The target is an NlpC/P60 family protein from Micrococcaceae.

Target sequence: MSPLSNRVSSESGNIWDSAAASEAGTANGRILAFARSQLGAIQDCTVLGEGALRAAGVTGVGDESPESLMAFATPVSDPQPGDFVYYADGGMGFSHNAIYLGNGRAIHSGWNGNQTVEESVDVGSGPVYYRVNG

Starting minibinder sequence: PSRETYIEFGVDKLLSLAKERGIEMSREEAYEIAERVTDEVFEEQGPDAVDQYYYYEMLEEALDQ

Computed backbone of the complex, before any changes:
């Protein structure tokens, strides 16, 4: 006998409704879905970032560098899944970018040469996080 | 990524390697080498799928010659 259809958790849980909307209809939600669709792709890290921006609805995305990708975004100190990650050195002396998954994990393209894999976010020079406005 | 993005990667790497090895190299000389290596790798692998380990090896070989 659950007396209420529990509007408390669905209605007054505006965080719940916002989180569901965030995952389904936000820039970060689209970025995550896109990035996961790229697992196993053979591609440079910037190809992942370019596609993620386009999936988020960002216009004007061309052929970008890890640095210029971040011009489409704003630095953040409290990272969330779907945020972009910038590295001054991804581990080989080249700059690098990835998509944060949460829980210390990210999707990296250009990894092990040119692979797209899930890997630790804590690689190379260490992560700097950026959020796409959307 | 752009061709210019990879050329700049190559220039920076070549200058770092040259300094490490005691080789004098101007940025202009590094640019000429990086441009050639970038074009060779782009032809072999395509610009969107460059294997960075391979690119690094090609830069090192060019510096050694």

Nothing here was measured at the bench: every structure and every effect on binding is a computed prediction.

## Round 1: Y56R

Binder Y56, in helix 3, lay against the target's M92. Y56R was predicted to enhance affinity and became the working design.

The arginine touched both M92 and F94, and binder Q52 also reached M92, although binder K13 lost its hydrogen bond to the M92 backbone and Y53 left target N112. Arginine's long, flexible chain probably suited this greasy loop better than a rigid ring.

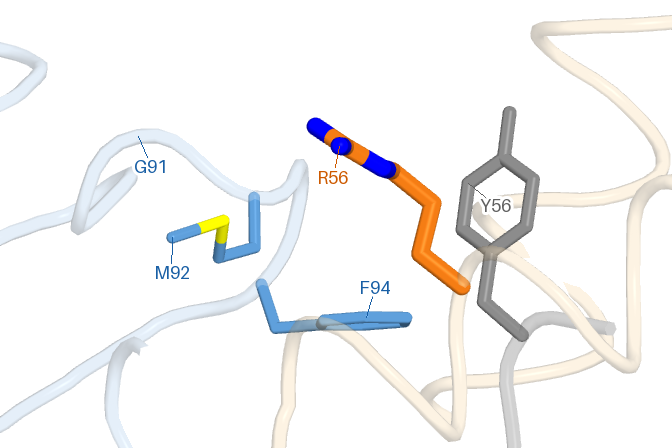
Y56R beside target G91, M92 and F94, with the old side chain gray, the new one orange and the target's residues blue. Each close-up shows one of several predicted models, with close polar atoms joined by dashes; a bond that most other predictions lack is treated as absent in the text.

## Round 2: A49Q

A49, in a binder loop, touched target I42 and hydrogen-bonded through its backbone to N114. With A49Q, the predicted strength of binding shrank.

Glutamine kept those contacts and added none, while binder D48 ended up close to target D44. Repulsion between these negative charges may explain the loss.

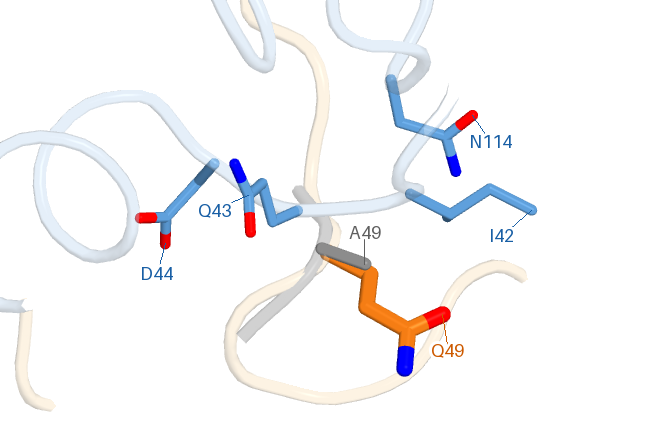
A49Q with target I42, Q43, D44 and N114.

## Round 3: P1F

The binder's first residue, P1, rested on target T46. In the P1F variant, the modelled bond with the target was weaker than in the working design.

Phenylalanine touched C45, T46, P66 and F94, and its backbone hydrogen-bonded to T46. Elsewhere, however, binder Y6 and D51 lost their hydrogen bonds to target D44 and G113. Making room for the ring seems to have cost more than it earned.

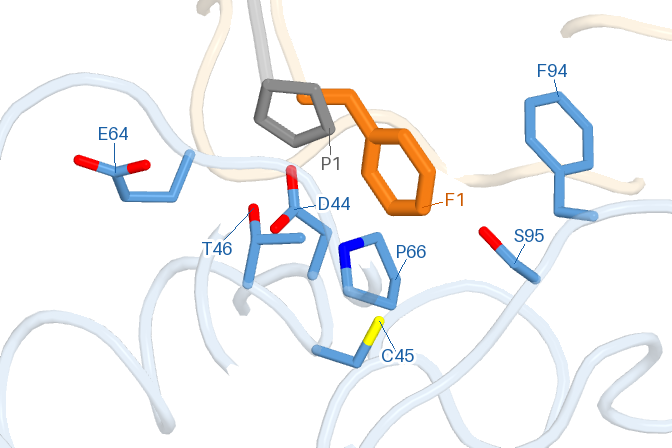
P1F with target residues including C45, T46, P66 and F94.

## Round 4: R56N

Binder R56 spanned target M92 and F94. R56N came out as strongly affinity-reducing in the prediction.

Asparagine hydrogen-bonded to the M92 backbone but gave up the packing against both side chains. Binder K13 and L59 also came away from F94, though Y6 reached it. A short polar residue probably could not cover this hydrophobic surface.

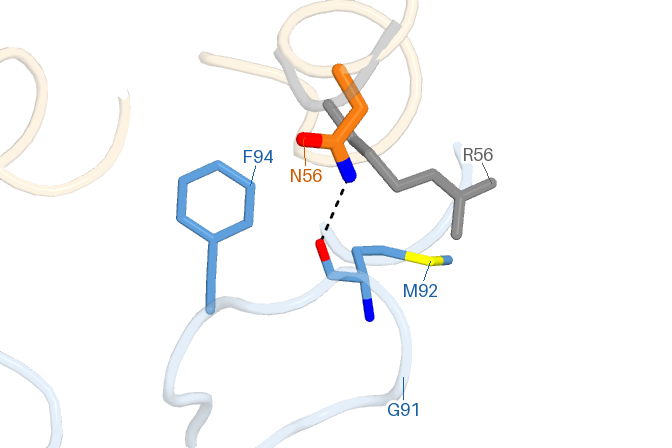
R56N beside target G91, M92 and F94.

## Round 5: Y55L

Y55, in the binder's helix 3, sat against target F94. For Y55L, the computed strength of binding fell sharply.

Leucine only grazed F94. Binder Q52 lost its contact with M92 and its hydrogen bond to the S95 backbone, and D51 lost its bond to G113, although Y53 gained contacts with N112 and G113. The broad tyrosine ring may have both covered F94 and kept the helix seated.

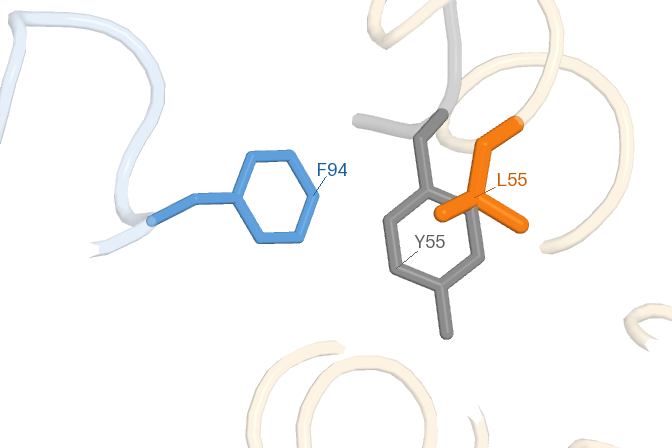
Y55L next to target F94.

## Round 6: F9M

Binder F9 met the same target residue, F94, from helix 1. The F9M variant was predicted to hold the target more weakly than the working design.

Methionine still touched F94, so the contacts alone did not explain the drop. A flat, rigid ring may simply fit another ring better than a flexible chain does.

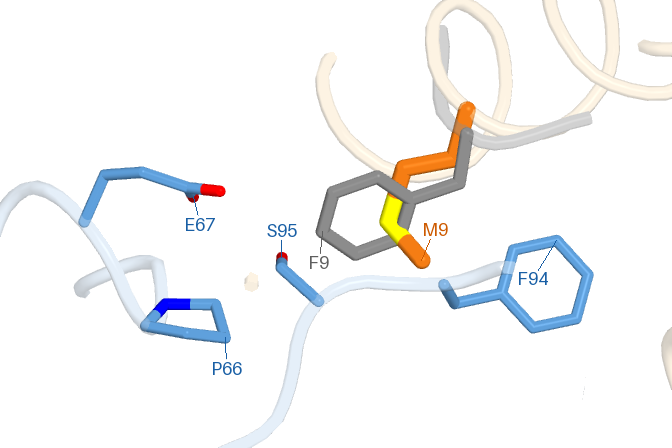
F9M with target P66, E67, F94 and S95.

## Round 7: S2N and L59M

Binder S2 hydrogen-bonded through its backbone to target D63, while L59, in helix 3, touched F94. Together, S2N and L59M were predicted to reduce affinity.

N2 hydrogen-bonded to the D63 and E64 backbones and lay against E64 and S65, but M59 had no lasting contact with the target. Binder T5 and Y6 gained contacts, while P1 left T46, K13 left F94 and D51 lost its bond to G113. Those losses may have outweighed the gains, though neither mutation could be blamed alone.

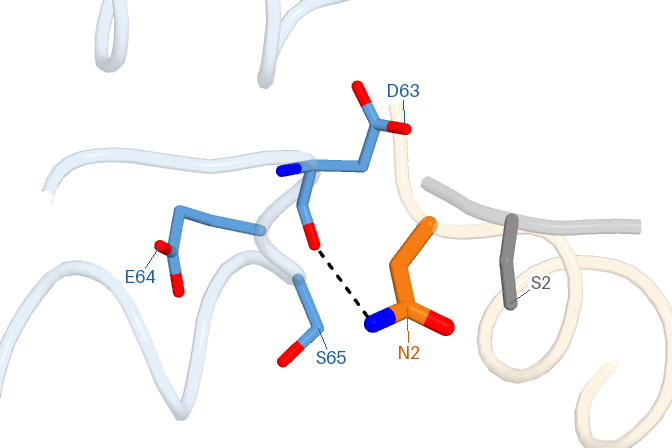
S2N beside target D63, E64 and S65.

## Round 8: Q45T and Y53R

Binder Q45, in helix 2, just brushed target N114. Y53, in helix 3, touched M92 and shared a backbone hydrogen bond with W111. With Q45T and Y53R, modelled binding weakened.

T45 made no steady contact with the target. R53 stayed on M92 and added packing and a hydrogen bond with N112, but the W111 bond was gone. Position 53 may prefer an uncharged side chain, although the threonine could also have been responsible.

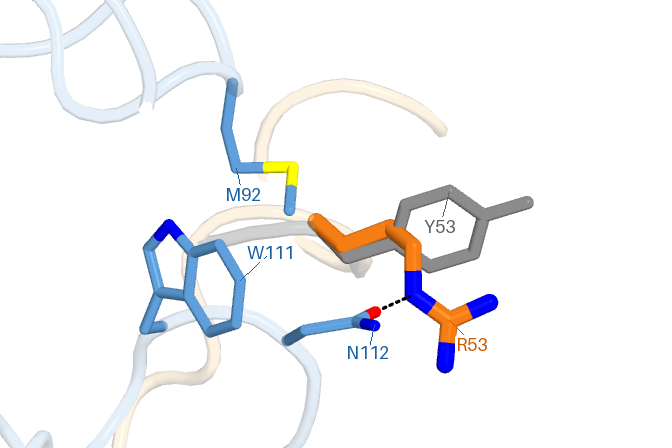
Y53R with target M92, W111 and N112.

## Round 9: Q52S

Binder Q52, in helix 3, touched target M92 and F94, hydrogen-bonded to the S95 backbone and paired its own backbone with G110. In the Q52S variant, the predicted bond with the target was far weaker than in the working design.

The complex could no longer be modelled with confidence. Serine is probably too short to do both of glutamine's jobs, lying along hydrophobic side chains and delivering a polar tip beyond them.

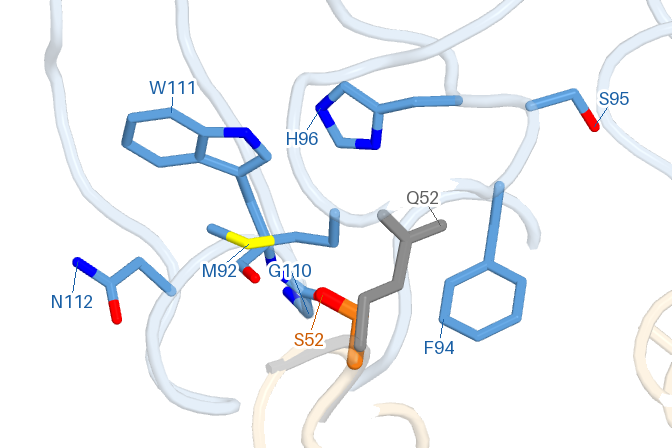
Q52S laid onto the earlier design's pose, with target residues including M92, F94, S95 and G110.

## Round 10: V11T and K13L

In the binder's helix 1, V11 had no regular contact with the target, while K13 leaned on F94. The prediction marked V11T with K13L as affinity-enhancing, and both entered the working design.

T11 stayed clear of the target, L13 kept the F94 contact, and binder R56 gained a hydrogen bond to the M92 backbone. Leucine is a plausible partner for an aromatic ring, offering a greasy surface without lysine's charge, but neither mutation was tested separately.

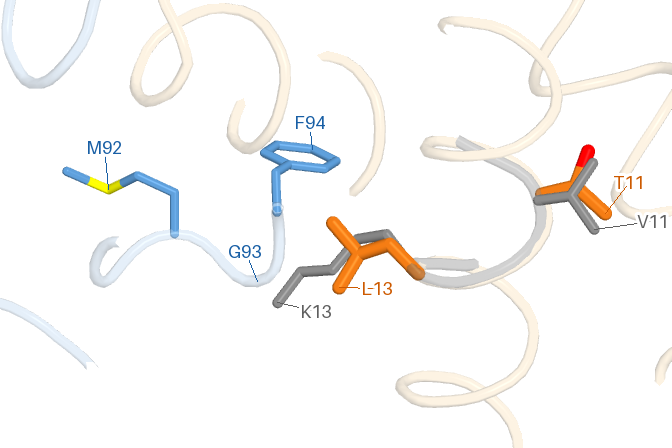
K13L and V11T, shown with target M92, G93 and F94.

## Round 11: Y53F

In the updated working design, binder Y53 touched only target M92. For Y53F, the predicted strength of binding grew, and the mutation was carried forward.

Phenylalanine contacted both M92 and N112 and restored the backbone hydrogen bond with W111. Removing the hydroxyl may have let a wholly nonpolar side chain settle more closely between these target loops.

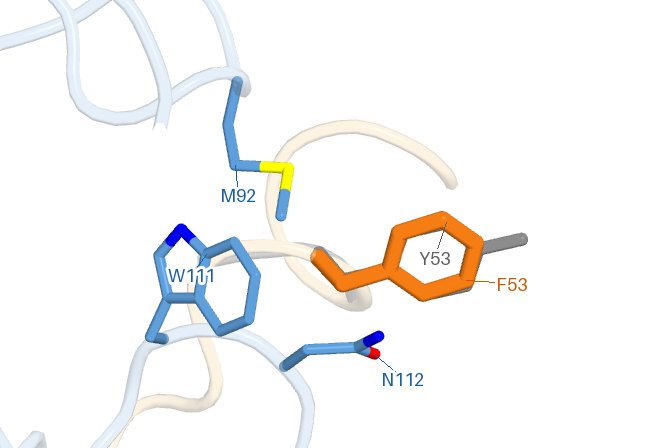
Y53F with target M92, W111 and N112.

## Round 12: D51P

D51, in the binder loop just before helix 3, touched target G113 and N114 and hydrogen-bonded to the G113 backbone. The D51P variant was expected to bind far more weakly than the working design.

No reliable bound arrangement emerged. Proline has no polar side chain and restricts the backbone, so it may have both removed the hydrogen bond and distorted the loop.

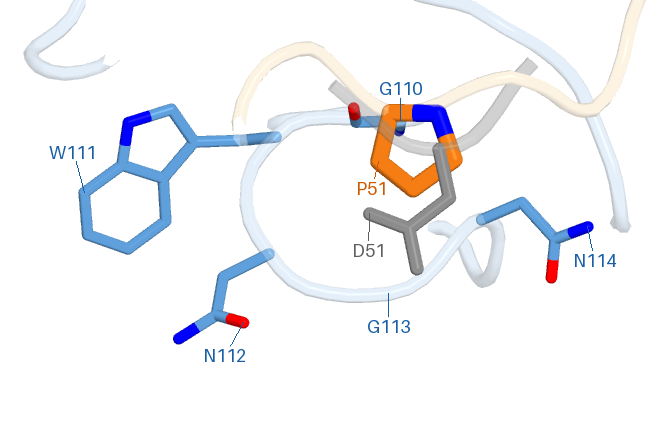
D51P laid onto the earlier design's pose, beside target residues G110 through N114.

## Round 13: F53Y and R56Y

Binder F53 touched target M92 and N112 and bonded to the W111 backbone, while R56 lay on M92 and bonded to its backbone. Restoring both original tyrosines, with F53Y and R56Y, was predicted to reduce affinity severely.

The binder's placement became uncertain. This variant differed from the starting design only by V11T and K13L, which suggests that their benefit depended on the residues in helix 3.

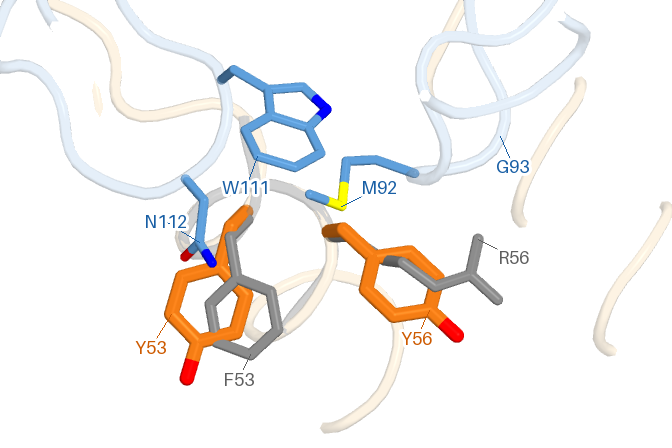
F53Y and R56Y laid onto the earlier design's pose, with target M92, G93, W111 and N112.

## Round 14: D51N

Binder D51 still held the target's G113 backbone and touched G113 and N114. With D51N, the computed strength of binding dropped steeply.

Asparagine kept only the N114 contact. Binder A49 lost its hydrogen bond to N114, though F9 reached target P66. Since asparagine and aspartate are nearly the same size, the charged carboxylate, a strong hydrogen-bond acceptor, was probably what mattered.

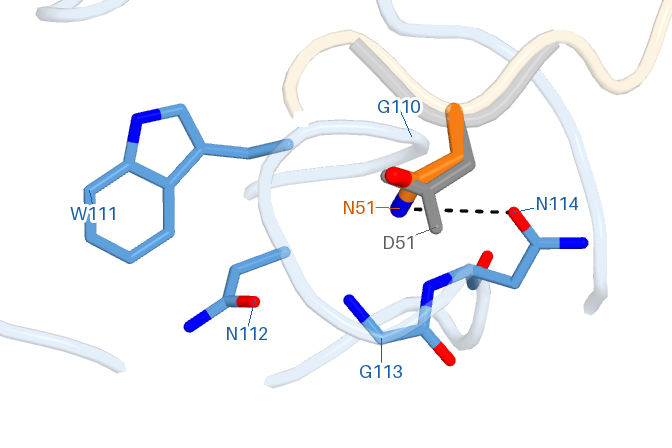
D51N beside target residues G110 through N114.

## Round 15: P1M and A49Y

Binder P1 touched target T46, while A49 touched I42 and made a backbone hydrogen bond to N114. With P1M and A49Y, the modelled bond with the target was weaker than in the working design.

M1 lay against T46 and P66, and its backbone hydrogen-bonded to D44, T46 and D63. Y49 merely kept alanine's contacts, and binder F9 reached P66. These contacts did not account for the decline, though larger residues had already fared worse at each position.

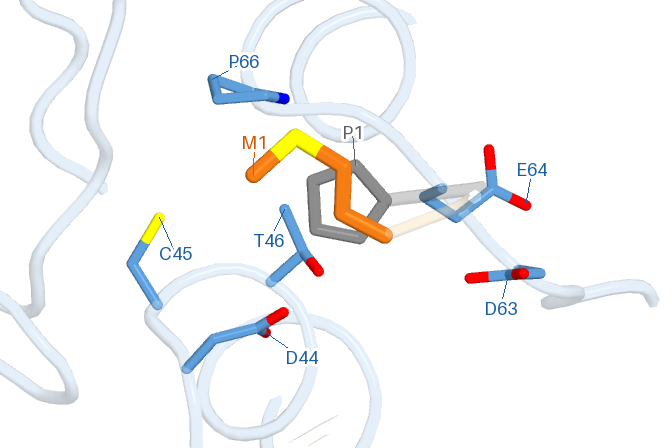
P1M with target residues including D44, T46, D63 and P66.

## Round 16: D48E and D51E

Binder D48 touched target V47 and shared a backbone hydrogen bond with D44, while D51 held G113 and N114. The predicted effect of D48E with D51E was a large loss of affinity.

The resulting complex was too uncertain to interpret. Both mutations kept the negative charge but lengthened the side chain, so precise reach probably mattered at one or both positions.

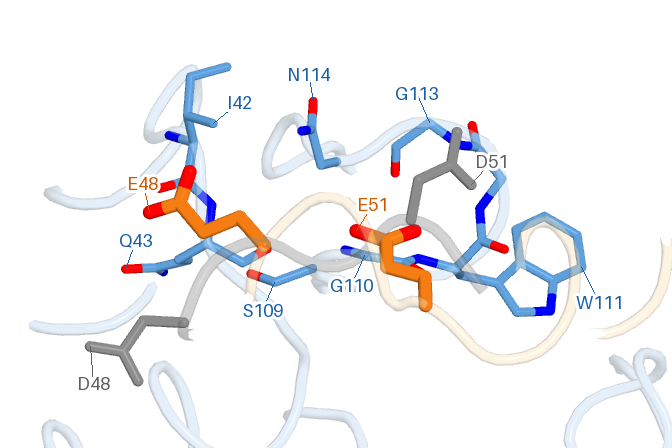
D48E and D51E laid onto the earlier design's pose, with target residues including I42, Q43, G113 and N114.

## Round 17: F9R

Binder F9 remained against target F94. For F9R, predicted binding weakened greatly.

Arginine still touched F94, and binder R56 and L59 reached it too, so lost contacts were not the explanation. Like methionine, arginine lacks an aromatic ring, and placing its charge in a hydrophobic cluster may have added a further cost.

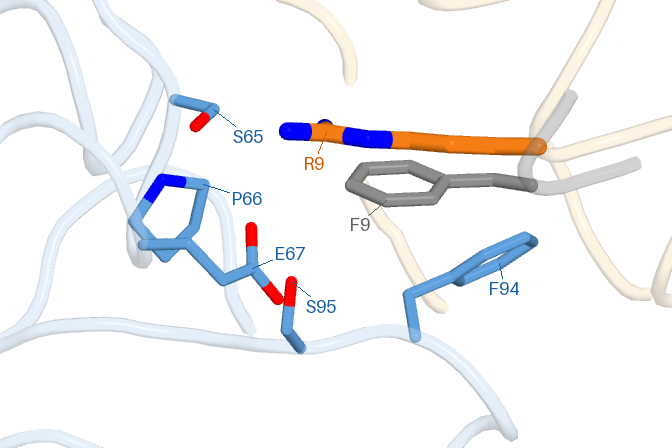
F9R with target S65, P66, E67, F94 and S95.

## Round 18: F53L

Binder F53 touched target M92 and N112, with its backbone bonded to W111. In the F53L variant, the predicted bond with the target was about as strong as in the working design, which kept its phenylalanine.

Leucine preserved all of these interactions. The position apparently called for a nonpolar side chain of reasonable size, with or without a ring.

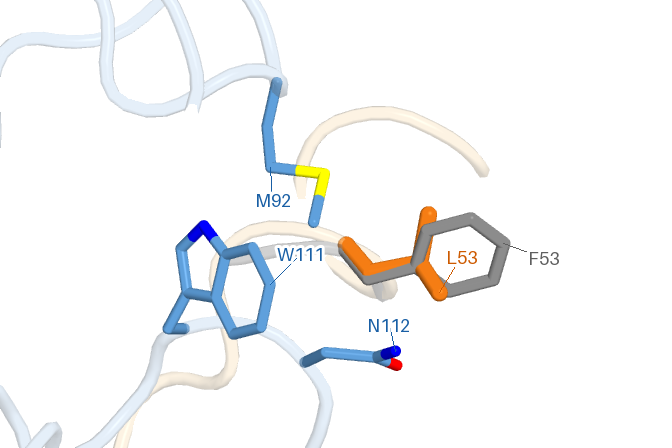
F53L with target M92, W111 and N112.

## Round 19: R56Y

Binder R56 lay along target M92 and hydrogen-bonded to its backbone. On its own, R56Y was predicted to be strongly affinity-reducing.

No dependable placement was found, so this mutation was enough to reproduce the kind of loss seen in round 13. Tyrosine had been accommodated in the starting design, but the later interface seems to have relied on arginine's flexible reach and polar tip.

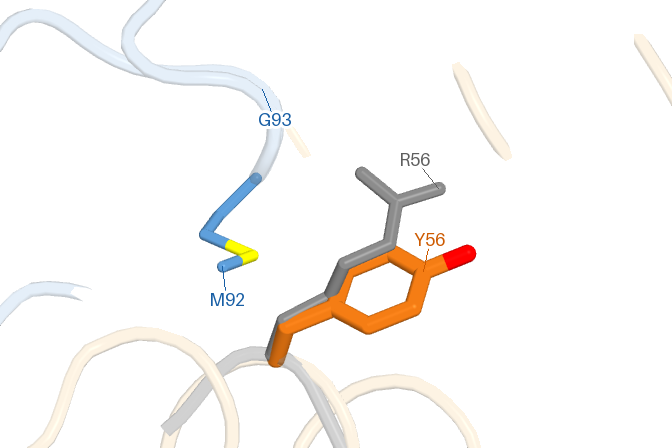
R56Y laid onto the earlier design's pose, beside target M92 and G93.

## The resulting design

The best design overall came from round 11 and carried V11T, K13L, Y53F and Y56R. It was predicted to bind far better than the starting design, with a confidently modelled interface.

Final sequence: PSRETYIEFGTDLLLSLAKERGIEMSREEAYEIAERVTDEVFEEQGPDAVDQFYYREMLEEALDQ

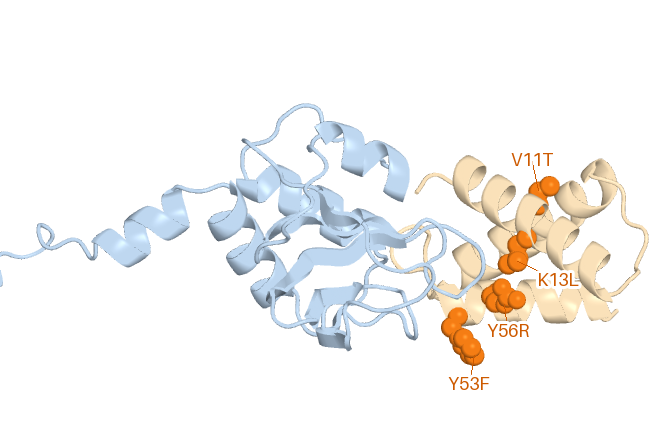
The whole final complex, with the target pale blue, the binder pale orange and the side chains that differ from the start as orange spheres.

## What this target wants from a binder

The predictions favor hydrophobic cover for the target's M92 and F94. Around F94, that means aromatic rings at binder positions 9 and 55, joined by leucine at 13, which was tested only alongside V11T. Beside M92, they favor phenylalanine or leucine at 53, and arginine at 56, where it supplies both packing and a hydrogen bond to the target's backbone.

They also favor well-placed polar anchors. Binder D51 holds the G113 backbone, and Q52, in the final model, reaches target F94, H96, G110 and W111, hydrogen-bonding to H96 and the G110 backbone. At the edge, binder Y6 and the D48 backbone bond to target D44, and the compact P1 and A49 did better than the larger residues tried.

The changes to avoid, by these predictions, are shortening the side chain at 52 or 56, returning 56 to tyrosine, removing the ring at 9 or 55, and replacing D51, even with asparagine. Extra contacts at the binder's N-terminus repeatedly came without any gain in predicted binding.